# Reading Substitutions in a Minibinder Against a Heme-Binding Protein

The target is a heme-binding protein from Chloroflexota.

Target sequence: MSTVTLQEAENIIEGAKVKIQELGVKMSVSVTDARGDLIAMIRTDGASWRTPFISRGKAVSSACFGVPSGELEDRSRWPVFQAFTVLQDGHFIMHQGALPIYKDGEIAGAVGASGGTSEEDEDVSRAGLQNAGLQSC

Starting binder sequence: DPLRSVYEILLKYAKEHDYSEEDWLIIARFFKWQFKRNDNPEMVAFWFEQKAKAMALPTSEERKKGLLEMLKKVVAKNDEQIAANQ

Structure prediction before any mutation:
Amino acid sequence: MSTVTLQEAENIIEGAKVKIQELGVKMSVSVTDARGDLIAMIRTDGASWRTPFISRGKAVSSACFGVPSGELEDRSRWPVFQAFTVLQDGHFIMHQGALPIYKDGEIAGAVGASGGTSEEDEDVSRAGLQNAGLQSC
Amino acid sequence: DPLRSVYEILLKYAKEHDYSEEDWLIIARFFKWQFKRNDNPEMVAFWFEQKAKAMALPTSEERKKGLLEMLKKVVAKNDEQIAANQ
Repeated sequence: MSTVTLQEAENIIEGAKVKIQELGVKMSVSVTDARGDLIAMIRTDGASWRTPFISRGKAVSSACFGVPSGELEDRSRWPVFQAFTVLQDGHFIMHQGALPIYKDGEIAGAVGASGGTSEEDEDVSRAGLQNAGLQSC
Repeated sequence: DPLRSVYEILLKYAKEHDYSEEDWLIIARFFKWQFKRNDNPEMVAFWFEQKAKAMALPTSEERKKGLLEMLKKVVAKNDEQIAANQ
């Protein structure tokens, strides 16, 4: 089963950094493998201390559920999704900013960002995938 | 067992909530992901086998019921593994 590699994570981070600079924002960006385990993370100078944790939690949500983390916002209030979150010790952040990464139609990992608006966070994640030549759902 | 508990919550609310086919697929991925994280390739393979059977059904209503039946089988097989390991 394919998963995101370190080289791919570095390429994602490079694309994300370019987009962060274009937007003029301060952010953290997290890249996970298919298990939701962290491969790489950056926190730009001056990004809030919360942004690393939030970017990772969004990425874990996308790696688990295979959809953009923003699509989980309404579902996050359903009892079954609350149960999922409790069983993962609150590691899911079901809020916009992360995208799943697919290889050959299967989840290979995720990228998530935090520190801008919800739209800016997702745009940074998308720019990272575009730079790495990787597909989302 | 945590997966048994989540499955029971799912059953309770599935009687009262009409989950879409997409919702069922998203829900089902939580179970696969747990097996991936636990390095349980046998259960991951079983999950894919059961998903393929459910998704081969011709209508969305049949696929939804198939996904729920799949999760029943997945949880039962997980319970058997736990019991065998004591």

All structures and binding outcomes here are computational predictions; none has been measured.

## Round 1

Should the binder with aspartate 23 to alanine and arginine 29 to methionine be considered a gain-of-binding variant?

Prediction: No, it loses a great deal of binding, so the start remains the parent sequence, our best design so far. Binder Ala23 still touches target Trp78 but forfeits the salt bridge to target Arg75. Binder Met29 rests on target Phe65 without arginine's hydrogen bond to its backbone. Either polar loss could be responsible.

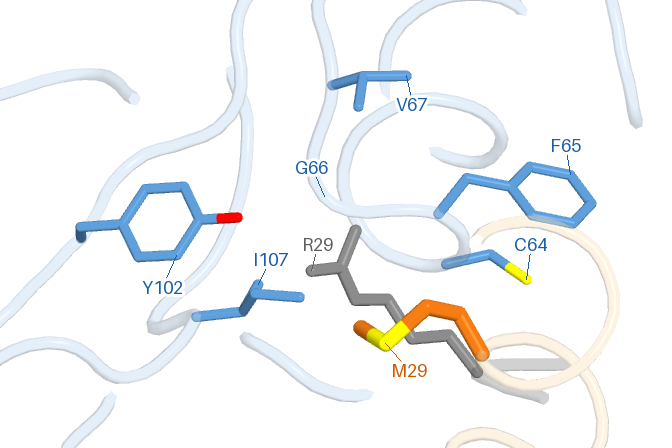
Arginine 29 to methionine near target Cys64 and Phe65, with the old side chain gray, the new one orange and target residues blue. In every panel, a dashed line is a polar contact in that particular model; a bond that most other predictions lack is treated as absent in the text.

## Round 2

Is binding impaired by isoleucine 9 to threonine with aspartate 39 to valine?

Prediction: Yes, it is impaired. Binder Thr9 settles against target Pro79, which isoleucine only grazes. Uncharged Val39, in a binder loop, cannot keep the salt bridge to target Arg35, a plausible cost.

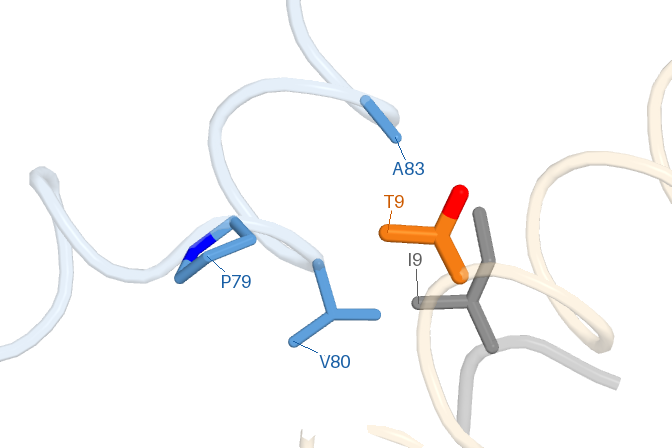
Isoleucine 9 to threonine beside target Pro79, Val80 and Ala83.

## Round 3

Is valine 6 to tyrosine, with arginine 29 to asparagine, likely to strengthen binding?

Prediction: Yes, likely, and both substitutions enter the parent sequence. Binder Tyr6 trades contact with target Phe84 for a hydrogen bond to the backbone of target Leu87. Binder Asn29, though shorter than arginine, keeps both the packing and the hydrogen bond at target Phe65. We cannot separate their contributions.

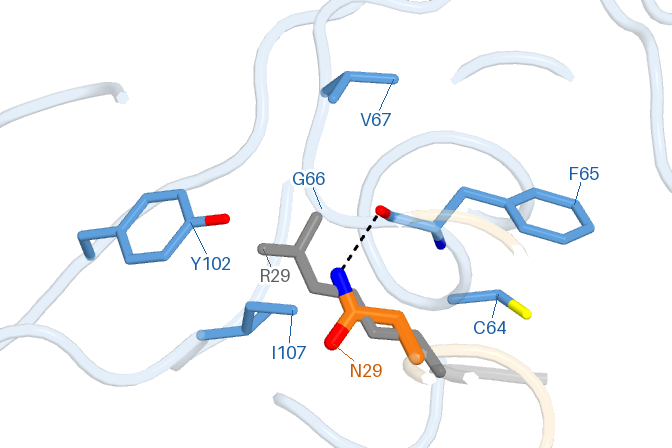
Arginine 29 to asparagine beside target Cys64 and Phe65.

## Round 4

Would aspartate 23 to leucine and lysine 32 to glutamate compromise the binder's hold?

Prediction: Yes, severely. No reliable bound arrangement emerges, so we reason from the parent sequence, where binder Asp23 and Lys32 pair with target Arg75 and Glu106. Leucine removes the first attraction, and glutamate may turn the second into repulsion.

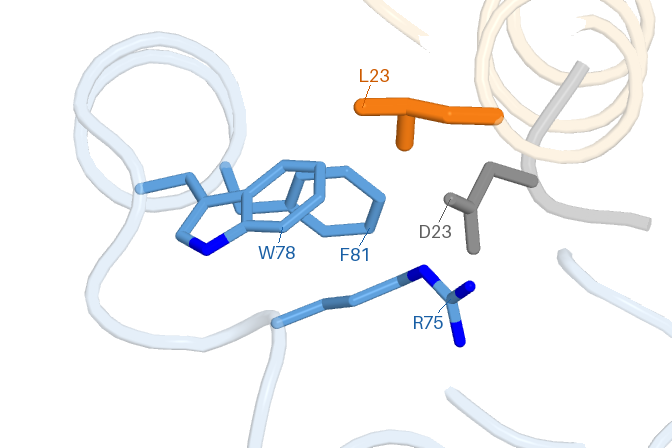
Aspartate 23 to leucine with target Arg75, Trp78 and Phe81.

## Round 5

With tryptophan 33 to phenylalanine and phenylalanine 48 to tyrosine, does the binder retain less affinity than the parent sequence?

Prediction: No, about the same, and neither is kept. Lacking tryptophan's ring NH, binder Phe33 loses the hydrogen bond to the backbone of target Arg35, but adds packing against target Gly36 and Ala63, perhaps an even trade. Either ring at binder position 48 touches target Glu106.

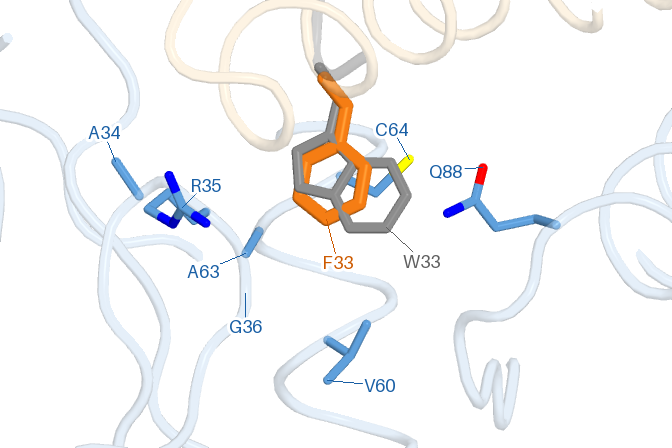
Tryptophan 33 to phenylalanine among target Arg35, Gly36, Ala63 and Cys64.

## Round 6

Should glutamate 16 to glutamine with tyrosine 19 to isoleucine count as a gain-of-binding variant?

Prediction: No, it loses binding. Binder position 16 gives up only a glancing touch on target Pro79. Binder Ile19 and nearby His17 both lose target Trp78, suggesting that this loop needs to cover that ring.

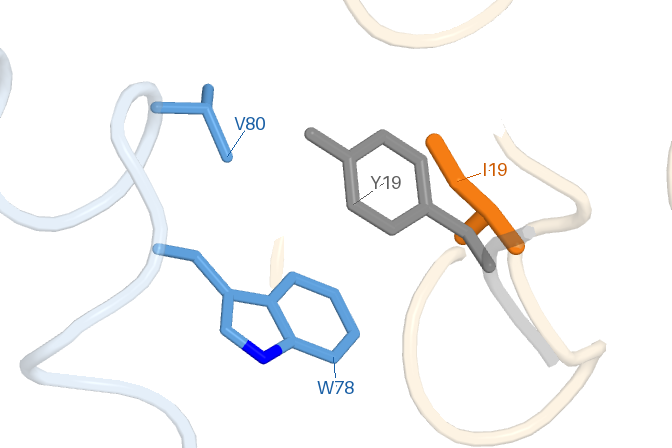
Tyrosine 19 to isoleucine near target Trp78 and Val80.

## Round 7

Is binding impaired by glutamate 22 to lysine with tryptophan 33 to phenylalanine?

Prediction: Not at all; it is enhanced, and both join the parent sequence. Binder Glu22 pairs with target Arg75 but sits near the like charge of target Glu71; lysine pairs with that glutamate instead. Binder Phe33 packs as in the neutral round 5, which hints that the charge reversal helps, without isolating it.

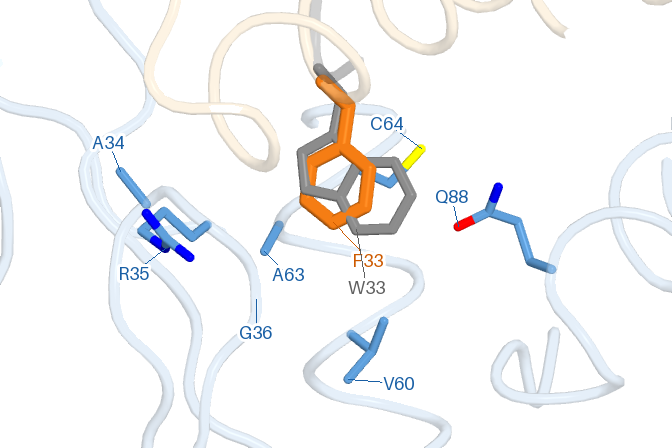
Tryptophan 33 to phenylalanine beside target Arg35, Ala63 and Cys64.

## Round 8

Is asparagine 29 to leucine, with glutamine 34 to histidine, likely to strengthen binding?

Prediction: No, it probably weakens it sharply. Binder Leu29 touches target Phe65 but cannot hydrogen-bond to its backbone, and binder His34 loses glutamine's bond to target Gln88. New packing along the binder's first helix apparently cannot compensate.

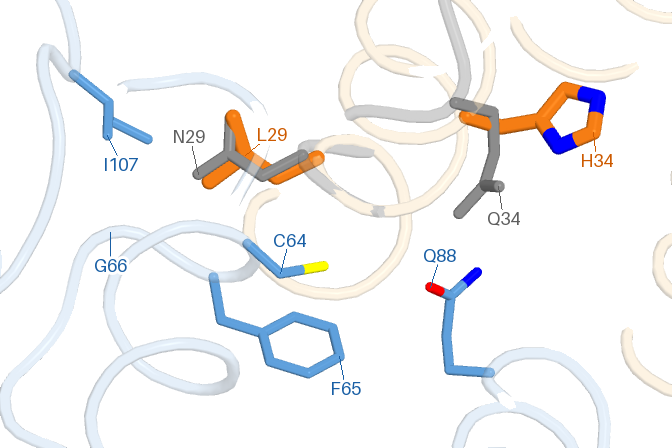
Asparagine 29 to leucine and glutamine 34 to histidine near target Phe65 and Gln88.

## Round 9

Would isoleucine 26 to tyrosine and lysine 36 to glycine compromise the hold on the target?

Prediction: Yes, greatly. Binder Tyr26 keeps isoleucine's partners and reaches target Leu72, but its bulk may explain why binder Asn29 stops packing against target Phe65. Binder Gly36 surrenders a salt bridge to target Glu106 and a hydrogen bond to the backbone of target Ile107. Glycine may also loosen the helix.

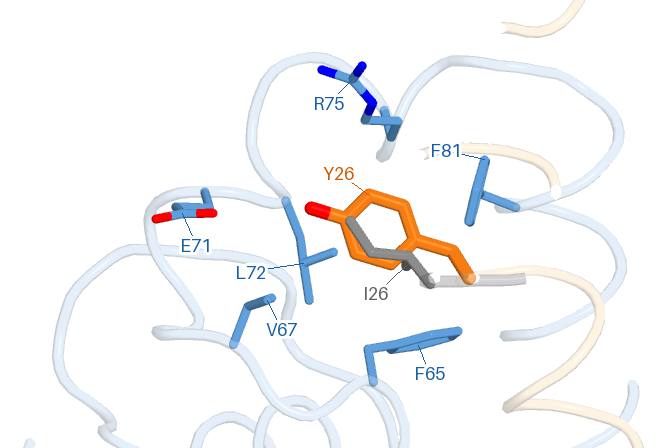
Isoleucine 26 to tyrosine among target Phe65, Val67, Leu72 and Phe81.

## Round 10

Does the variant with tyrosine 19 to leucine and lysine 32 to arginine retain less affinity?

Prediction: No, about the same, and the parent sequence stands. Binder Leu19, unlike isoleucine, stays on target Trp78. Binder Arg32 hydrogen-bonds to the backbone of target Ala63 and Cys64, perhaps offsetting the salt bridges to target Glu106 lost from binder positions 32 and 36.

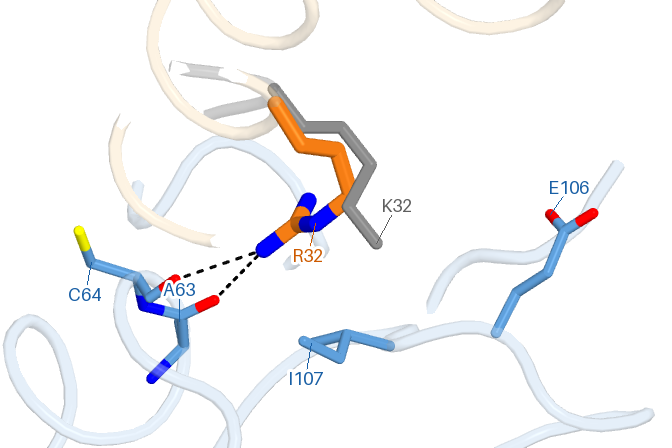
Lysine 32 to arginine near target Ala63, Cys64, Glu106 and Ile107.

## Round 11

Should tyrosine 6 to valine with tyrosine 19 to leucine be considered a gain-of-binding variant?

Prediction: Yes, it gains binding, and both are carried forward. Binder Tyr6 by now only leans on target Leu87. Restoring valine recovers target Phe84, while binder Pro2 meets target Leu87. Binder Leu19 keeps target Trp78, joined by binder Tyr13. The first helix may therefore sit better, though neither substitution earns sole credit.

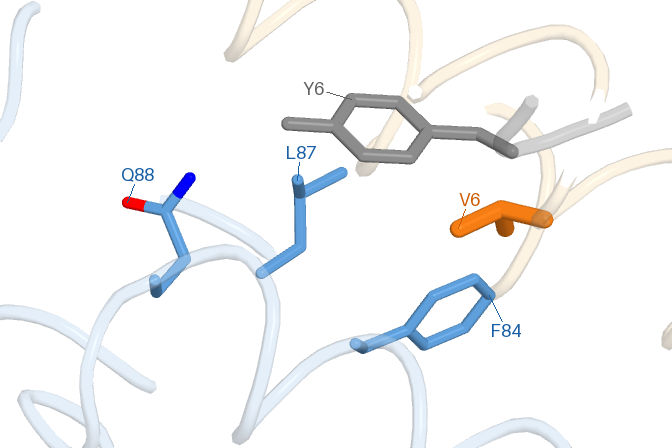
Tyrosine 6 to valine beside target Phe84 and Leu87.

## Round 12

Is binding impaired by lysine 22 to glutamate with glutamine 34 to tyrosine?

Prediction: No, it is preserved, though neither is adopted. Binder Glu22 again pairs with target Arg75, close to target Glu71. Binder Tyr34 exchanges the hydrogen bond to target Gln88 for packing against target Leu87. Either the effects cancel, or lysine matters less than round 7 suggests.

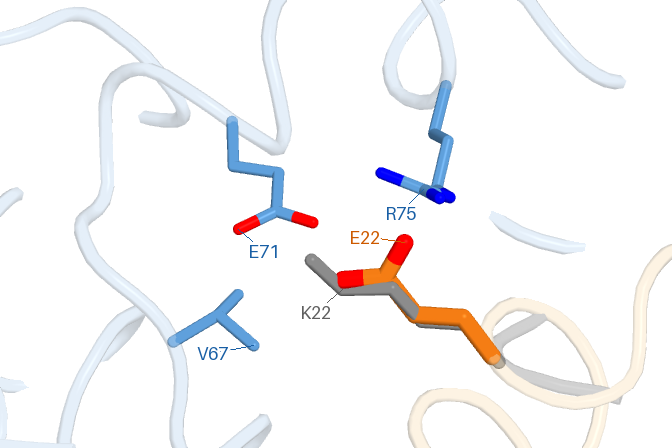
Lysine 22 to glutamate near target Glu71 and Arg75.

## Round 13

Is isoleucine 26 to phenylalanine, with phenylalanine 30 to tyrosine, likely to strengthen binding?

Prediction: No, it probably weakens it greatly. Binder Phe26 reaches target Leu72 and, as in round 9, binder Asn29 loses its packing against target Phe65. Binder Tyr30 loses target Leu87 and brings a hydroxyl among target Phe65, Phe84 and Phe92. Crowding and a buried polar group are both plausible penalties.

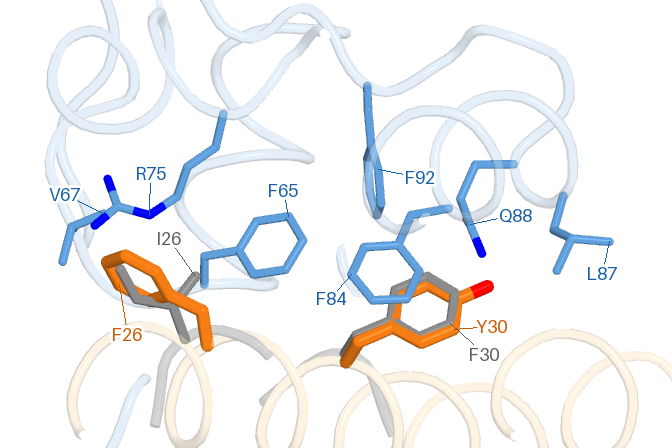
Phenylalanine 30 to tyrosine and isoleucine 26 to phenylalanine among target Phe65, Val67, Phe84 and Phe92.

## Round 14

Would asparagine 29 to methionine and arginine 37 to methionine compromise the binder's hold?

Prediction: Yes, likely. Binder Met29 reaches target Ile107 but drops the hydrogen bond to target Phe65. Binder Met37 touches target Gln88 but drops the salt bridge to the target's Asp37. Nonpolar contact seems a poor replacement for these polar links.

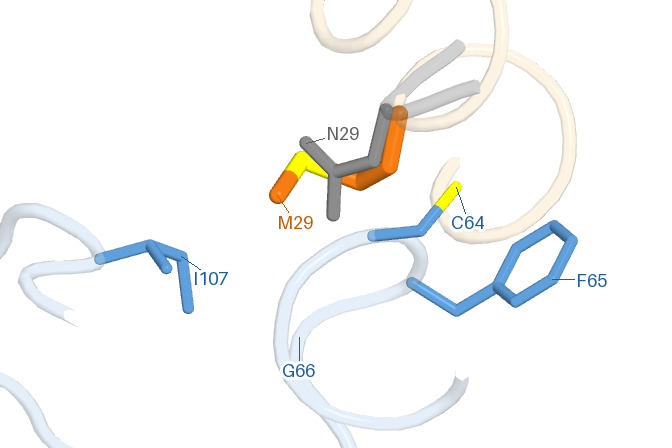
Asparagine 29 to methionine beside target Phe65 and Ile107.

## Round 15

With proline 2 to leucine and leucine 19 to arginine, does the binder retain less affinity than the parent sequence?

Prediction: Yes, it retains less. Binder position 2 still touches target Leu87, and binder position 19 still touches target Trp78, so the contacts do not explain the decline.

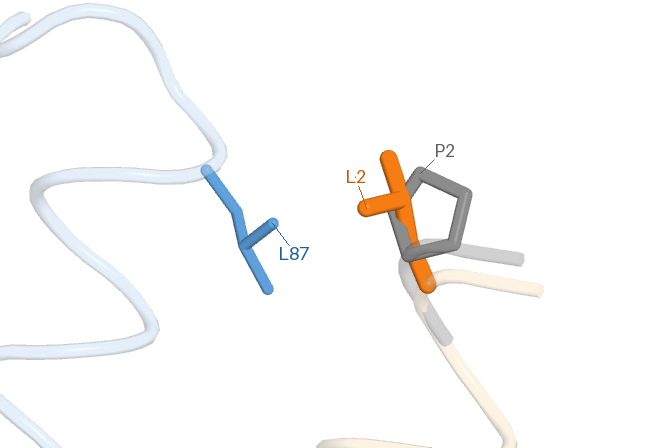
Proline 2 to leucine beside target Leu87.

## Round 16

Should isoleucine 9 to leucine with phenylalanine 30 to isoleucine count as a gain-of-binding variant?

Prediction: No, it loses binding heavily. Binder Leu9 slips off target Val80. Binder Ile30 keeps target Phe65 and Phe84 but no longer reaches target Cys64, Leu87 or Phe92, probably leaving this hydrophobic pocket underfilled.

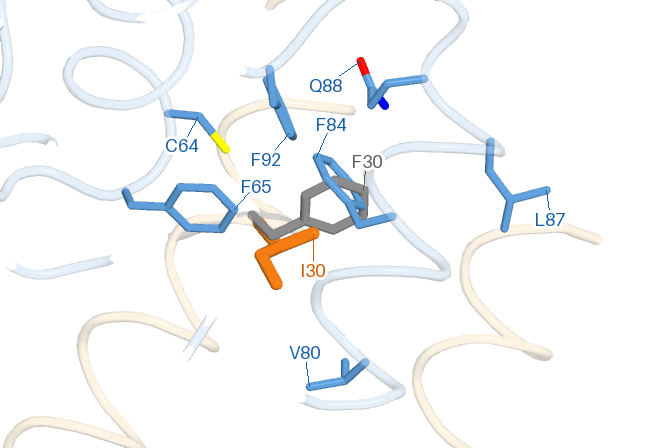
Phenylalanine 30 to isoleucine among target Cys64, Phe65, Phe84 and Phe92.

## Round 17

Is binding impaired by leucine 10 to tyrosine with phenylalanine 48 to alanine?

Prediction: Yes, badly. Binder Tyr10 still touches target Val80, though its larger, more polar side chain may fit poorly. Binder Ala48 leaves target Glu106, and binder Lys36 loses its salt bridge to that residue. Either substitution could be at fault.

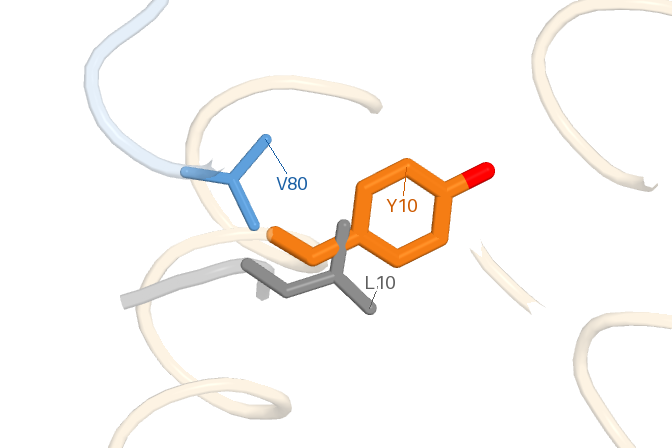
Leucine 10 to tyrosine beside target Val80.

## Round 18

Is tyrosine 13 to phenylalanine, with phenylalanine 48 to asparagine, likely to strengthen binding?

Prediction: No, it is probably neutral, and the parent sequence stays. Binder Phe13 covers target Trp78, Pro79 and Val80 without the hydroxyl. Binder positions 48 and 36 again lose target Glu106, now without evident cost, casting suspicion on binder Tyr10 in round 17.

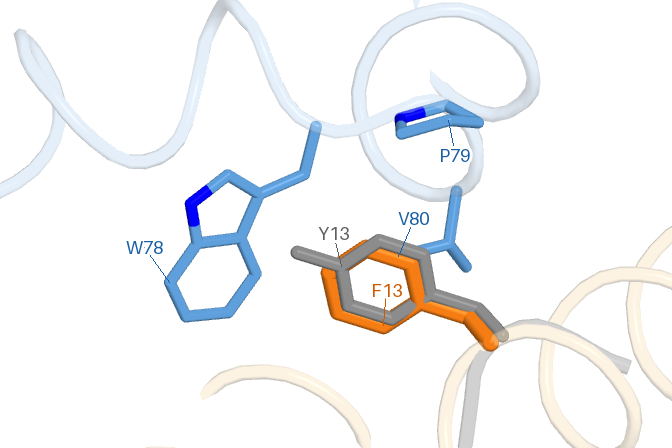
Tyrosine 13 to phenylalanine against target Trp78, Pro79 and Val80.

## Round 19

Would tyrosine 13 to phenylalanine and phenylalanine 33 to asparagine compromise the hold on the target?

Prediction: Yes, likely. Binder Asn33 hydrogen-bonds to the backbone of target Arg35 but, of the ring's packing partners, keeps only target Cys64. Binder Phe13 loses target Val80 here, yet is tolerated in round 18, so the missing ring at 33 is the likelier cause.

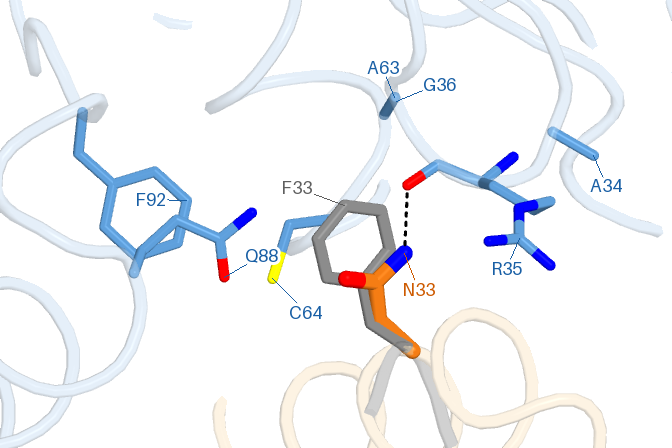
Phenylalanine 33 to asparagine near target Arg35, Gly36, Ala63 and Cys64.

## What the Predictions Favor

The best design is that of round 11, predicted to bind far better than the start. It carries tyrosine 19 to leucine, glutamate 22 to lysine, arginine 29 to asparagine and tryptophan 33 to phenylalanine.

Final binder sequence: DPLRSVYEILLKYAKEHDLSEKDWLIIANFFKFQFKRNDNPEMVAFWFEQKAKAMALPTSEERKKGLLEMLKKVVAKNDEQIAANQ

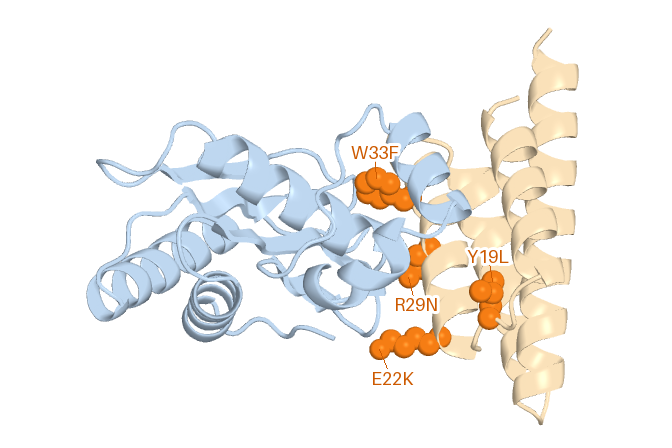
The final complex, with the target pale blue, the binder pale orange and side chains that differ from the start as orange spheres.

The predictions favor a closely fitted hydrophobic center on the binder's second helix: Ile26 against target Phe65, Val67 and Phe81; Phe30 among target Phe65, Phe84 and Phe92; and an aromatic ring at 33 beside target Arg35 and Cys64. Alongside, aliphatic side chains at binder positions 6, 9 and 10, a ring at 13 and leucine at 19 suit the target surface from Trp78 to Phe84.

Around that center, they favor polar partners: binder Asp23 for target Arg75, a hydrogen-bond donor at binder position 29 for the backbone of target Phe65, binder Arg37 for target Asp37, and binder Asp39 for target Arg35. Binder Lys22 complements target Glu71, though its benefit is uncertain, and binder position 48 appears tolerant.

They disfavor binders with aromatic rings at 10 or 26, tyrosine or isoleucine at 30, nonpolar replacements at 23, 29, 37 or 39, isoleucine or arginine at 19, glutamate at 32, or glycine at 36. Because the substitutions come in pairs, each single-position preference remains an inference.